The target is a cyanovirin-N domain-containing protein from Coniochaeta.

Target sequence: MTPSLNQIARLILVFAPIAAKGQASPSPTSCADGHFIGSCAYPGLRFVDHALGMYCLNDNTAVFGYNWTWLDLDKCLTNNDGKLTPSSIGDYSSSCFNCNVSYISGVHLTCDCWNMAGTNQLQASVDLNSVIYNTNGAMGCCDQLGNKTWKGPQAG

Starting minibinder: QKIYDKNNEKDREEIAELIAKKIGEVVKVLKEEGKDEKLERFVEITGSPEAIDKMVDSILKNAEKFTEEEVLEQIDAQFHLLLKRL

Computed backbone of the complex, before any changes:
Amino acid sequence: MTPSLNQIARLILVFAPIAAKGQASPSPTSCADGHFIGSCAYPGLRFVDHALGMYCLNDNTAVFGYNWTWLDLDKCLTNNDGKLTPSSIGDYSSSCFNCNVSYISGVHLTCDCWNMAGTNQLQASVDLNSVIYNTNGAMGCCDQLGNKTWKGPQAG
Amino acid sequence: QKIYDKNNEKDREEIAELIAKKIGEVVKVLKEEGKDEKLERFVEITGSPEAIDKMVDSILKNAEKFTEEEVLEQIDAQFHLLLKRL
């Protein structure tokens, strides 16, 4: 038992409301409306096929409210001539391959994407914090919302 | 593989001990980095048995049973999210 620091600073744990209000709904002209890394625990992310998963804060302030959420990035991003671009049409995975998500310096999706002519694969990268938002524990992009589960998948 | 059960008082106590260990690790890091204001706010939030009990409760609301890895993953998420608010 290591209680000394806890005993010195006996204070009530504060579950302050998360100030997520005021975010506008995604607009058709701008799918680059993110900010999810401020309320999602992205170092614990999972990336399976095209789905990005992690714990995100929800609106339940009675406890420390969070839940797991999955967002299908194939509904968020398109390949525009070898560049990963936010789009509610999506479908980047049909022409982008060898994809990986890095979380060392922010959260980035990097793939090898075919150019429009189909002659070269180009390494494309997009900052997911400019694309993904968190609404009450569901990650979303554009007009697409992911799902919520109680806990994340087992590692293994 | 250890399976924690939300209705087992010993399991709840073990989860609380894992949380307390994480608190100590964060305090050490904040002290070493000289982040005195963030450290003070962190201790205010986490420095009581009642705070630890609430963090345990937050984990246990998510399922009936947990592996150790699932518990540790949620603890890491909690502290990442708490530190973001400081």

All structures and binding effects here are computed, so they are plausible estimates rather than measurements.

## Variant 1

The binder receives K31->I/M55->V/Q78->M/L82->V. Q78 hydrogen-bonds to target Y66, both Q78 and L82 rest against target F64, and the other two have no steady contact. Binding is likely far worse than for the parent sequence, here the starting design. No reliable pose emerges, and the loss cannot be assigned to any single mutation.

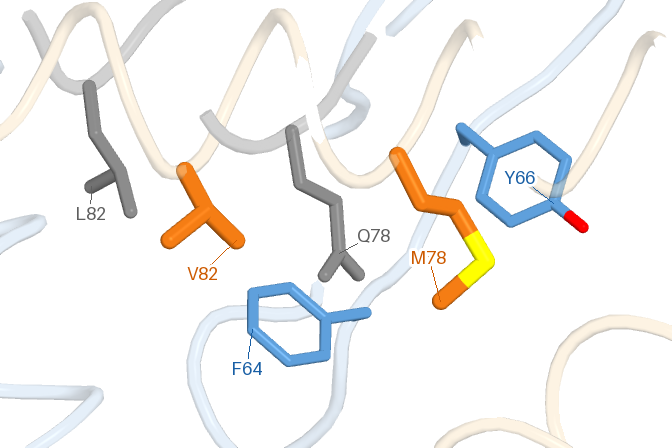
Q78->M and L82->V beside target F64 and Y66, with old side chains gray, new ones orange and target residues blue. Dashes in these pictures mark polar contacts in a single prediction; the text goes by what most predictions agree on, which may be fewer bonds.

## Variant 2

In G47->N/E73->K, binder G47 lies off the interface, while E73 forms a salt bridge with target R46 and touches Y55. Predicted binding is much weaker than the parent's. The complex is uncertain, possibly because lysine puts a positive charge beside the target's arginine.

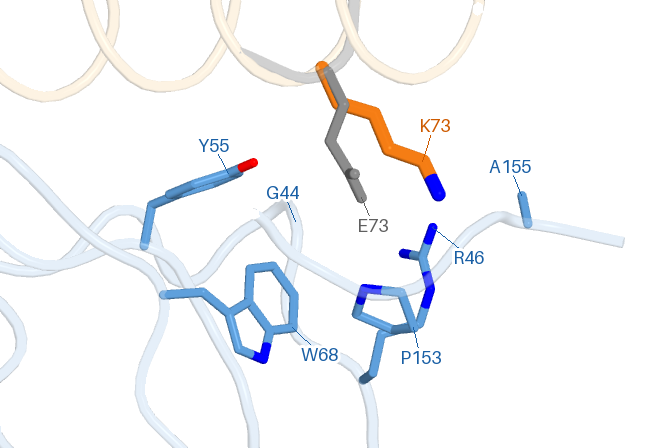
E73->K laid onto the parent's pose, near target R46 and Y55.

## Variant 3

E44->F/H80->L changes the binder's noncontacting E44 and its H80, which lies against target A41, Y42 and P43. This is predicted to be a far weaker binder than the parent. It finds no dependable placement. That target loop may prefer a flat ring to branched leucine, though F44 could also be responsible.

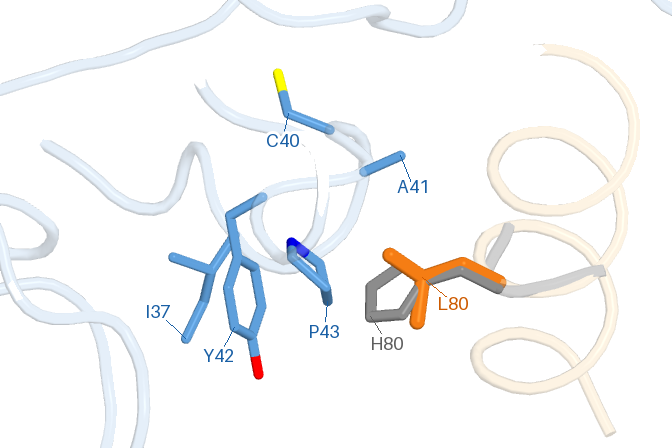
H80->L laid onto the parent's pose, near target A41, Y42 and P43.

## Variant 4

The binder is changed by S58->N/Q78->N. Both old residues touch target F64 and Y66, with S58 hydrogen-bonding to the F64 backbone and Q78 to Y66. A large impairment is expected. The binding mode is unresolved; asparagine, longer than serine and shorter than glutamine, may fit neither bond.

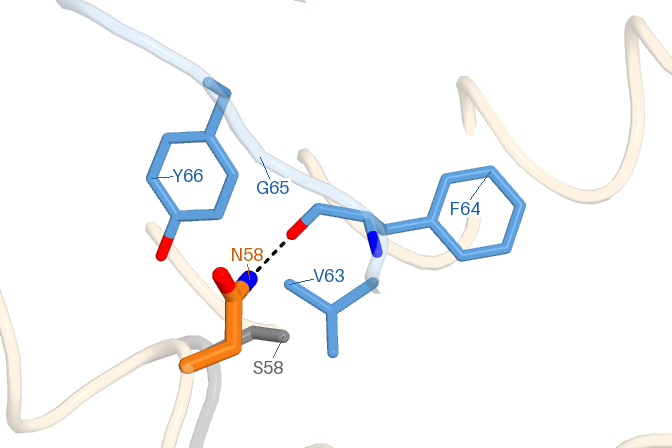
S58->N beside target V63, F64 and Y66.

## Variant 5

I52->F/A77->K alters binder I52, which has no regular target contact, and A77, which sits against target Y55. Binding is likely much worse than the parent's. No trustworthy pose results. Lysine may not fit the alanine's space, or phenylalanine may disturb the binder's fold.

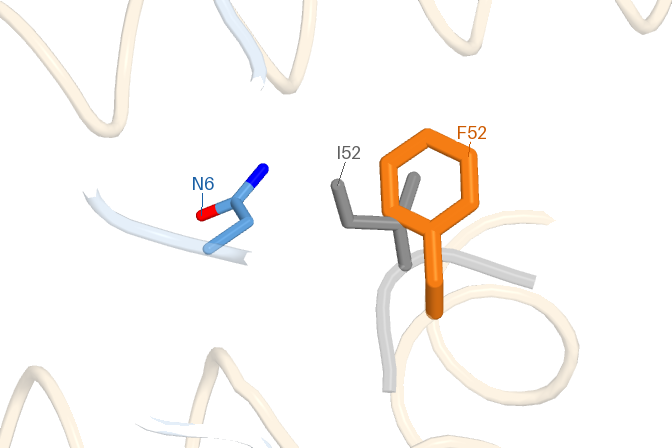
I52->F laid onto the parent's pose, near target N6.

## Variant 6

Next is E69->D/H80->F, where binder E69 touches target A155 and H80 meets A41, Y42 and P43. Computed binding is stronger than the parent's, and this becomes the parent sequence. The pose shifts, D69 only grazes A155, and F80 keeps the histidine's partners. A nonpolar ring plausibly suits that largely hydrophobic patch, although the two mutations are not tested separately.

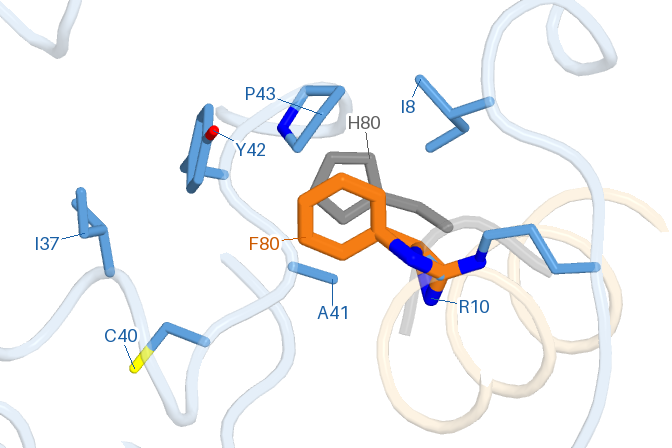
H80->F against target A41, Y42 and P43.

## Variant 7

In I45->V/K61->R/A77->M/L81->Q, binder I45 has no steady contact, K61 brushes target V63, A77 meets Y55, and L81 nestles among S39, C40, A41 and L57. The variant is a much weaker binder than the parent in the prediction. Its placement is unclear. Polar glutamine in the leucine's pocket and crowding at 77 are both possible causes.

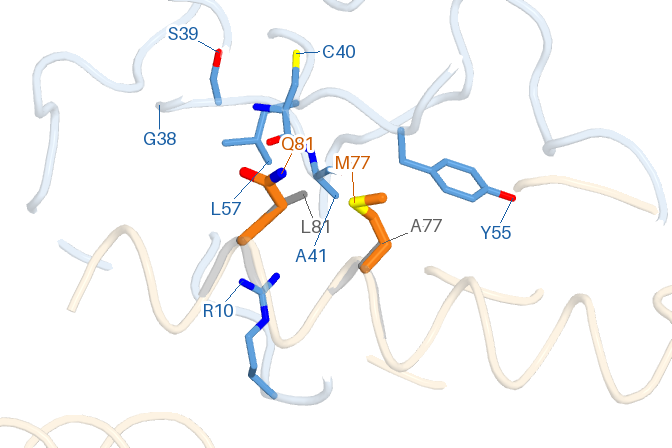
L81->Q and A77->M laid onto the parent's pose, near target S39, C40, A41, Y55 and L57.

## Variant 8

Q74->R/Q78->M replaces two binder glutamines that pack on and hydrogen-bond to target Y66, with Q74 doing the same to Y55. The modelled effect is enhanced binding, and both mutations enter the parent sequence.

In a shifted pose, R74 keeps hydrogen bonds to both tyrosines, the one to Y66 through its own backbone, and reaches the target's K151 backbone. M78 lies against target F64 and Y66, and binder L81 also gains Y66. Arginine's reach and methionine's flexible, nonpolar chain probably suit this aromatic surface. M78 was also in variant 1, so its effect may depend on the accompanying mutations.

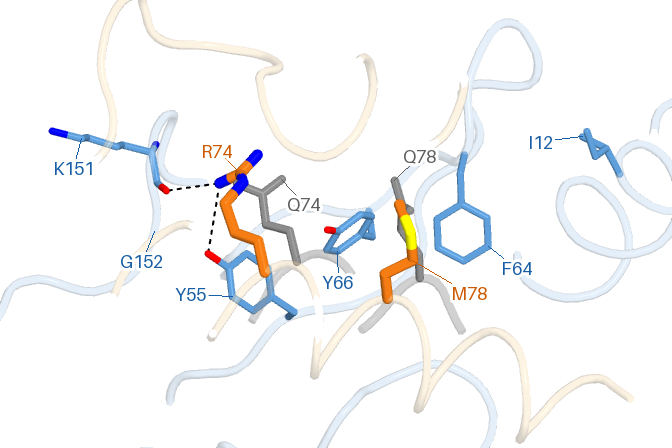
Q74->R and Q78->M among target Y55, F64, Y66 and K151.

## Variant 9

Q1->N/K65->E changes the binder's noncontacting first residue and K65, which only skims target K151. Binding is likely about equal to that of the parent, which is retained. Contacts at both positions are unchanged, and E65 forms no salt bridge with K151 despite their opposite charges.

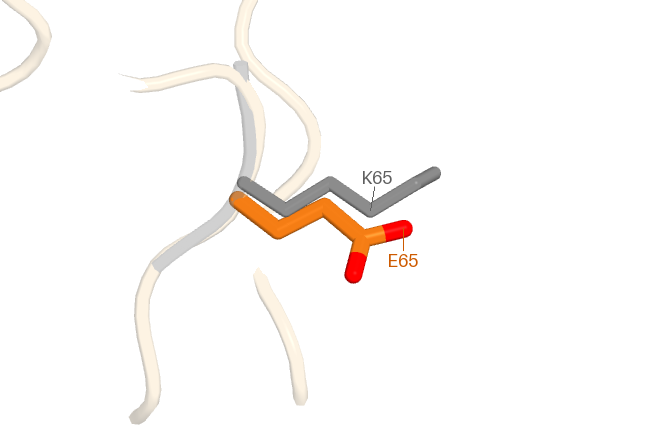
K65->E, with no target residue close enough to draw.

## Variant 10

E50->R/L86->M involves two binder residues without steady target contacts. Predicted binding is on par with the parent's, and neither mutation is kept. The replacements also stay off the interface, which probably explains the neutral result.

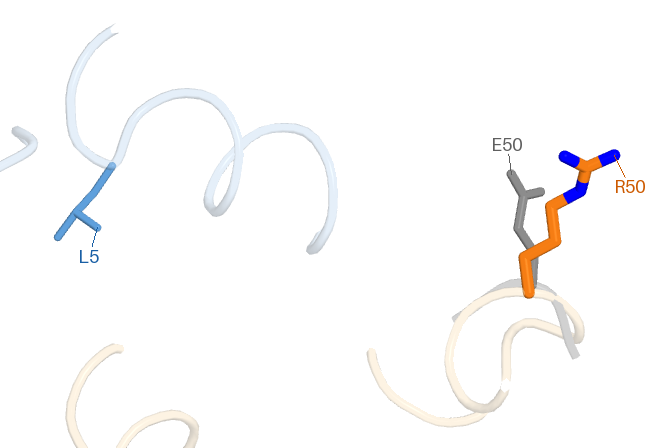
E50->R near target L5.

## Variant 11

In R12->K/L18->K/K61->G/A63->E, the first two binder positions lie off the interface, K61 lightly touches target N60 and W150, and A63 rests on K151. This is computed to be a stronger binder than the parent and replaces it.

K12 and K18 stay clear of the target, and G61 grazes target W150. Binder E63, F66 and R74 now pack on W150, and the backbones of I59 and L60 hydrogen-bond to it. Binder N62 leaves W150, E73 leaves target Y55, and R74 trades the K151 backbone for that of W150. Glycine's flexibility may help the loop settle around the tryptophan, but no mutation is isolated.

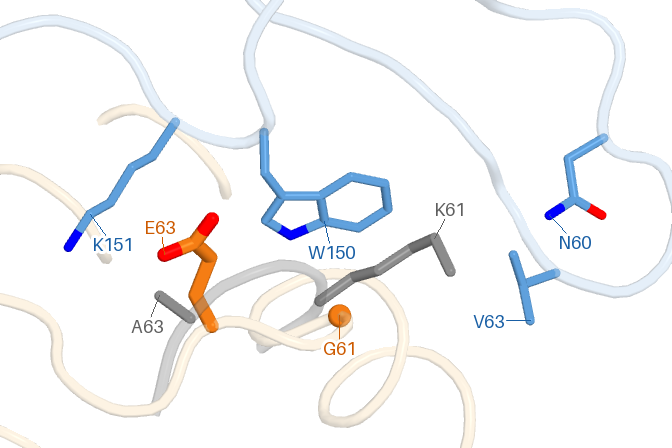
A63->E and K61->G beside target W150 and K151.

## Variant 12

The binder is changed by L60->V/R74->W/M78->F/L82->Y. L60 bonds through its backbone to target W150, R74 spans Y55, Y66 and W150, M78 covers F64 and Y66, and L82 touches F64. Severe impairment is predicted. F78 and Y82 keep their partners, but the pose moves, and binder positions 59, 60, 63 and 74 all lose W150. The added rings may be too bulky for the parent's arrangement.

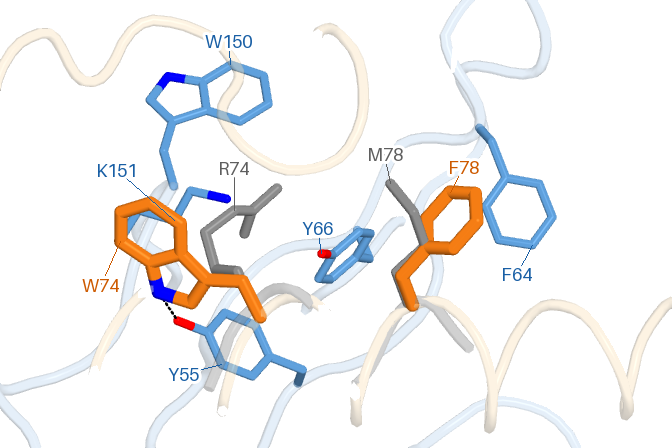
R74->W and M78->F among target Y55, F64, Y66, W150 and K151.

## Variant 13

D69->N/L81->V/K84->R/R85->Q alters the binder's last helix. D69 touches target A155, L81 fills the pocket running from S39–A41 to L57, F64 and Y66, K84 meets G38, and R85 meets L57. Binding is likely far worse than the parent's.

V81 no longer reaches L57 or F64, Q85 leaves L57, N69 only brushes A155, and binder I59 loses its bond to target W150. New hydrogen bonds from R84 to target I37 and Y42, and from Q85 to G38, apparently cannot offset the lost packing.

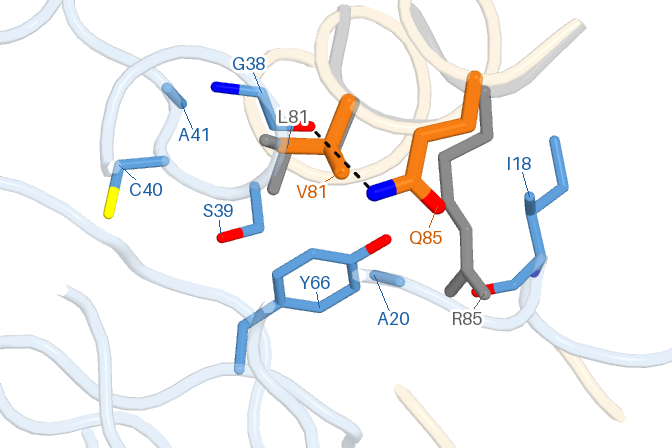
L81->V and R85->Q near target G38, S39, C40, A41 and Y66, with the parent laid onto the new pose.

## Variant 14

F66->I/F80->W replaces binder F66, which lies on target W150 and K151, and F80, which lies on A41, Y42 and P43. Modelled binding is much weaker than the parent's. W80 keeps those partners, but I66 loses contact. As the pose shifts, binder I45 and M55 reach target F64, while backbone bonds from I59, L60 and K65 to target W150 and K151 disappear. F66 may brace this region, or the larger W80 may displace the binder.

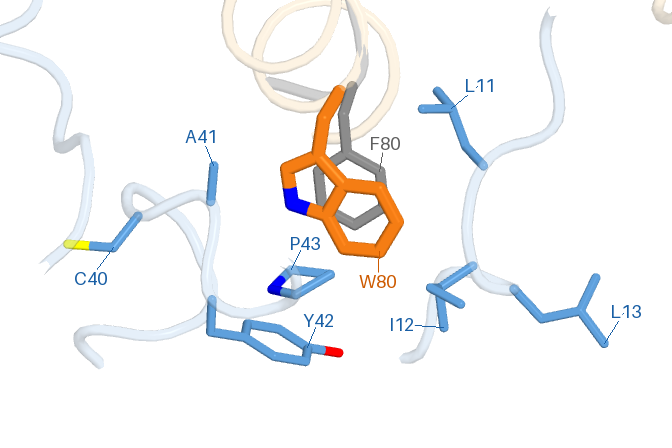
F80->W near target A41, Y42 and P43, with the parent laid onto the new pose.

## Variant 15

In S58->M/E63->L/R74->S/F80->L, binder S58 bonds to the target's F64 backbone, E63 touches W150, R74 spans Y55, Y66 and W150, and F80 covers A41–P43. The prediction is a far weaker binder than the parent. No credible complex forms, perhaps because a hydroxyl, a long arginine and a ring are removed together.

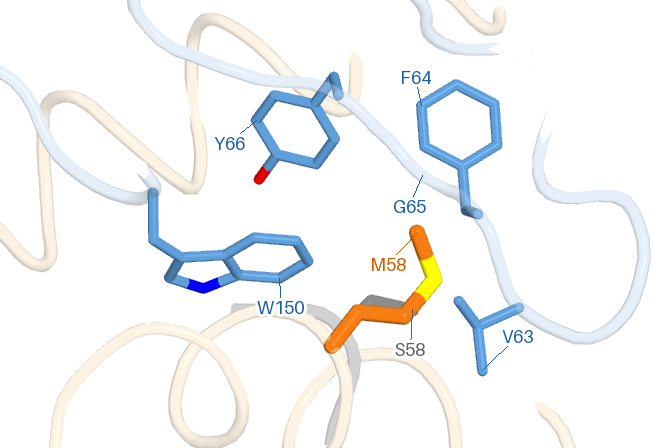
S58->M laid onto the parent's pose, near target F64, Y66 and W150.

## Variant 16

The binder is changed by L60->M/R74->I, both at positions that hydrogen-bond to target W150, with R74 also engaging Y55 and Y66. Impaired binding is expected. I74 still packs on both tyrosines but makes no hydrogen bonds, and M60 loses contact. In the altered pose, binder I59 switches from W150 to Y66, while M78 and L81 lose Y66. Nonpolar packing alone seems not to replace the arginine.

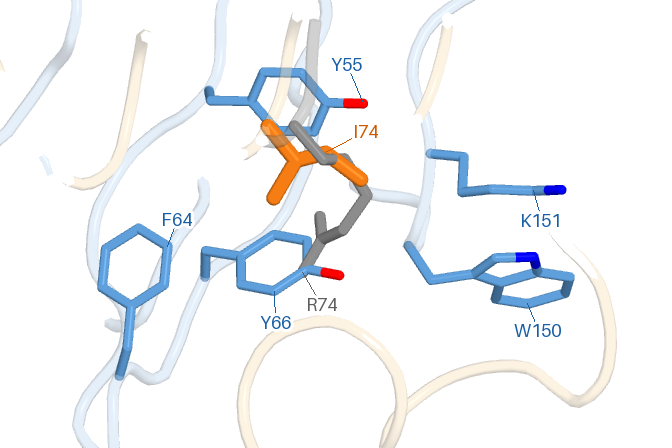
R74->I among target Y55, Y66 and W150.

## Variant 17

R74->Q/R85->K restores the binder's original glutamine where R74 links target Y55, Y66 and W150, and changes R85, which rests on L57. Binding is likely much worse than the parent's. K85 keeps L57 and Q74 keeps the tyrosines, but the pose shifts and binder positions 59, 60, 63 and 74 lose W150. With the other mutation so conservative, arginine's reach at 74 is probably what is missing.

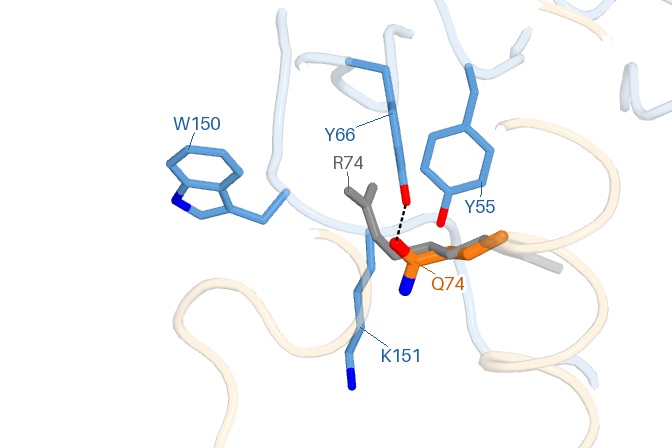
R74->Q among target Y55, Y66 and W150.

## Variant 18

E73->K/F80->R changes the binder's salt-bridge partner for target R46 and its ring against A41, Y42 and P43. Computed binding is far weaker than the parent's. As with the earlier K73, no convincing pose is found. Repulsion from R46 and a charge on the nonpolar patch could both contribute.

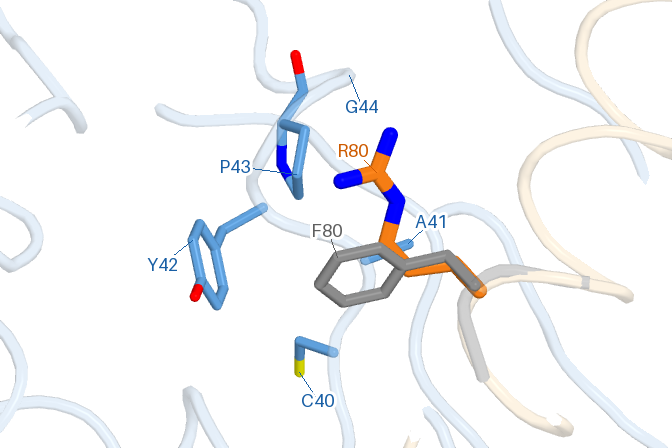
F80->R laid onto the parent's pose, near target A41, Y42 and P43.

## Final design and target preferences

Variant 11 is the best overall, with a confidently modelled interface and far stronger predicted binding than the start. It carries R12->K/L18->K/K61->G/A63->E/E69->D/Q74->R/Q78->M/H80->F.

Final sequence: QKIYDKNNEKDKEEIAEKIAKKIGEVVKVLKEEGKDEKLERFVEITGSPEAIDKMVDSILGNEEKFTEDEVLERIDAMFFLLLKRL

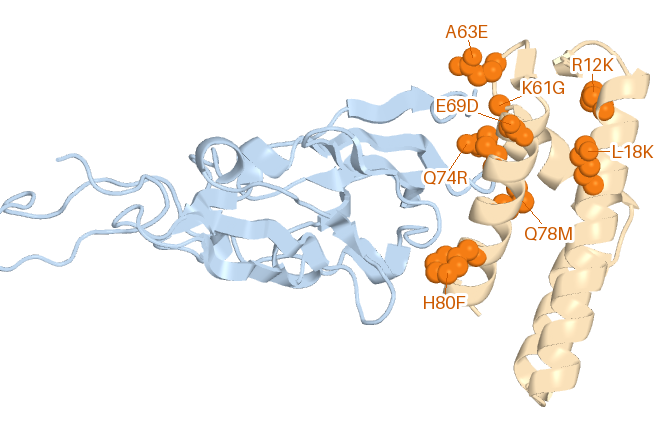
The final complex, with the target pale blue, the binder pale orange and side chains that differ from the start as orange spheres.

The predictions favor a binder helix laid across target Y55, F64 and Y66, with arginine at 74 reaching W150, a small residue at 77, and nonpolar M78 and L82. They favor phenylalanine at 80 against target A41–P43 and leucine at 81 reaching L57 and F64. Acidic E70 and E73 pair with target K151 and R46, and small, polar S58 bonds to the F64 backbone. Binder F66, E63 and the backbone at 59 and 60 hold target W150.

Since mutations always come in groups, these individual preferences are inferences. They argue against a positive charge at 73, larger residues at 58 or 77, a shorter or polar residue at 81, replacing R74, F66 or F80, and any change that loosens the hold on target W150.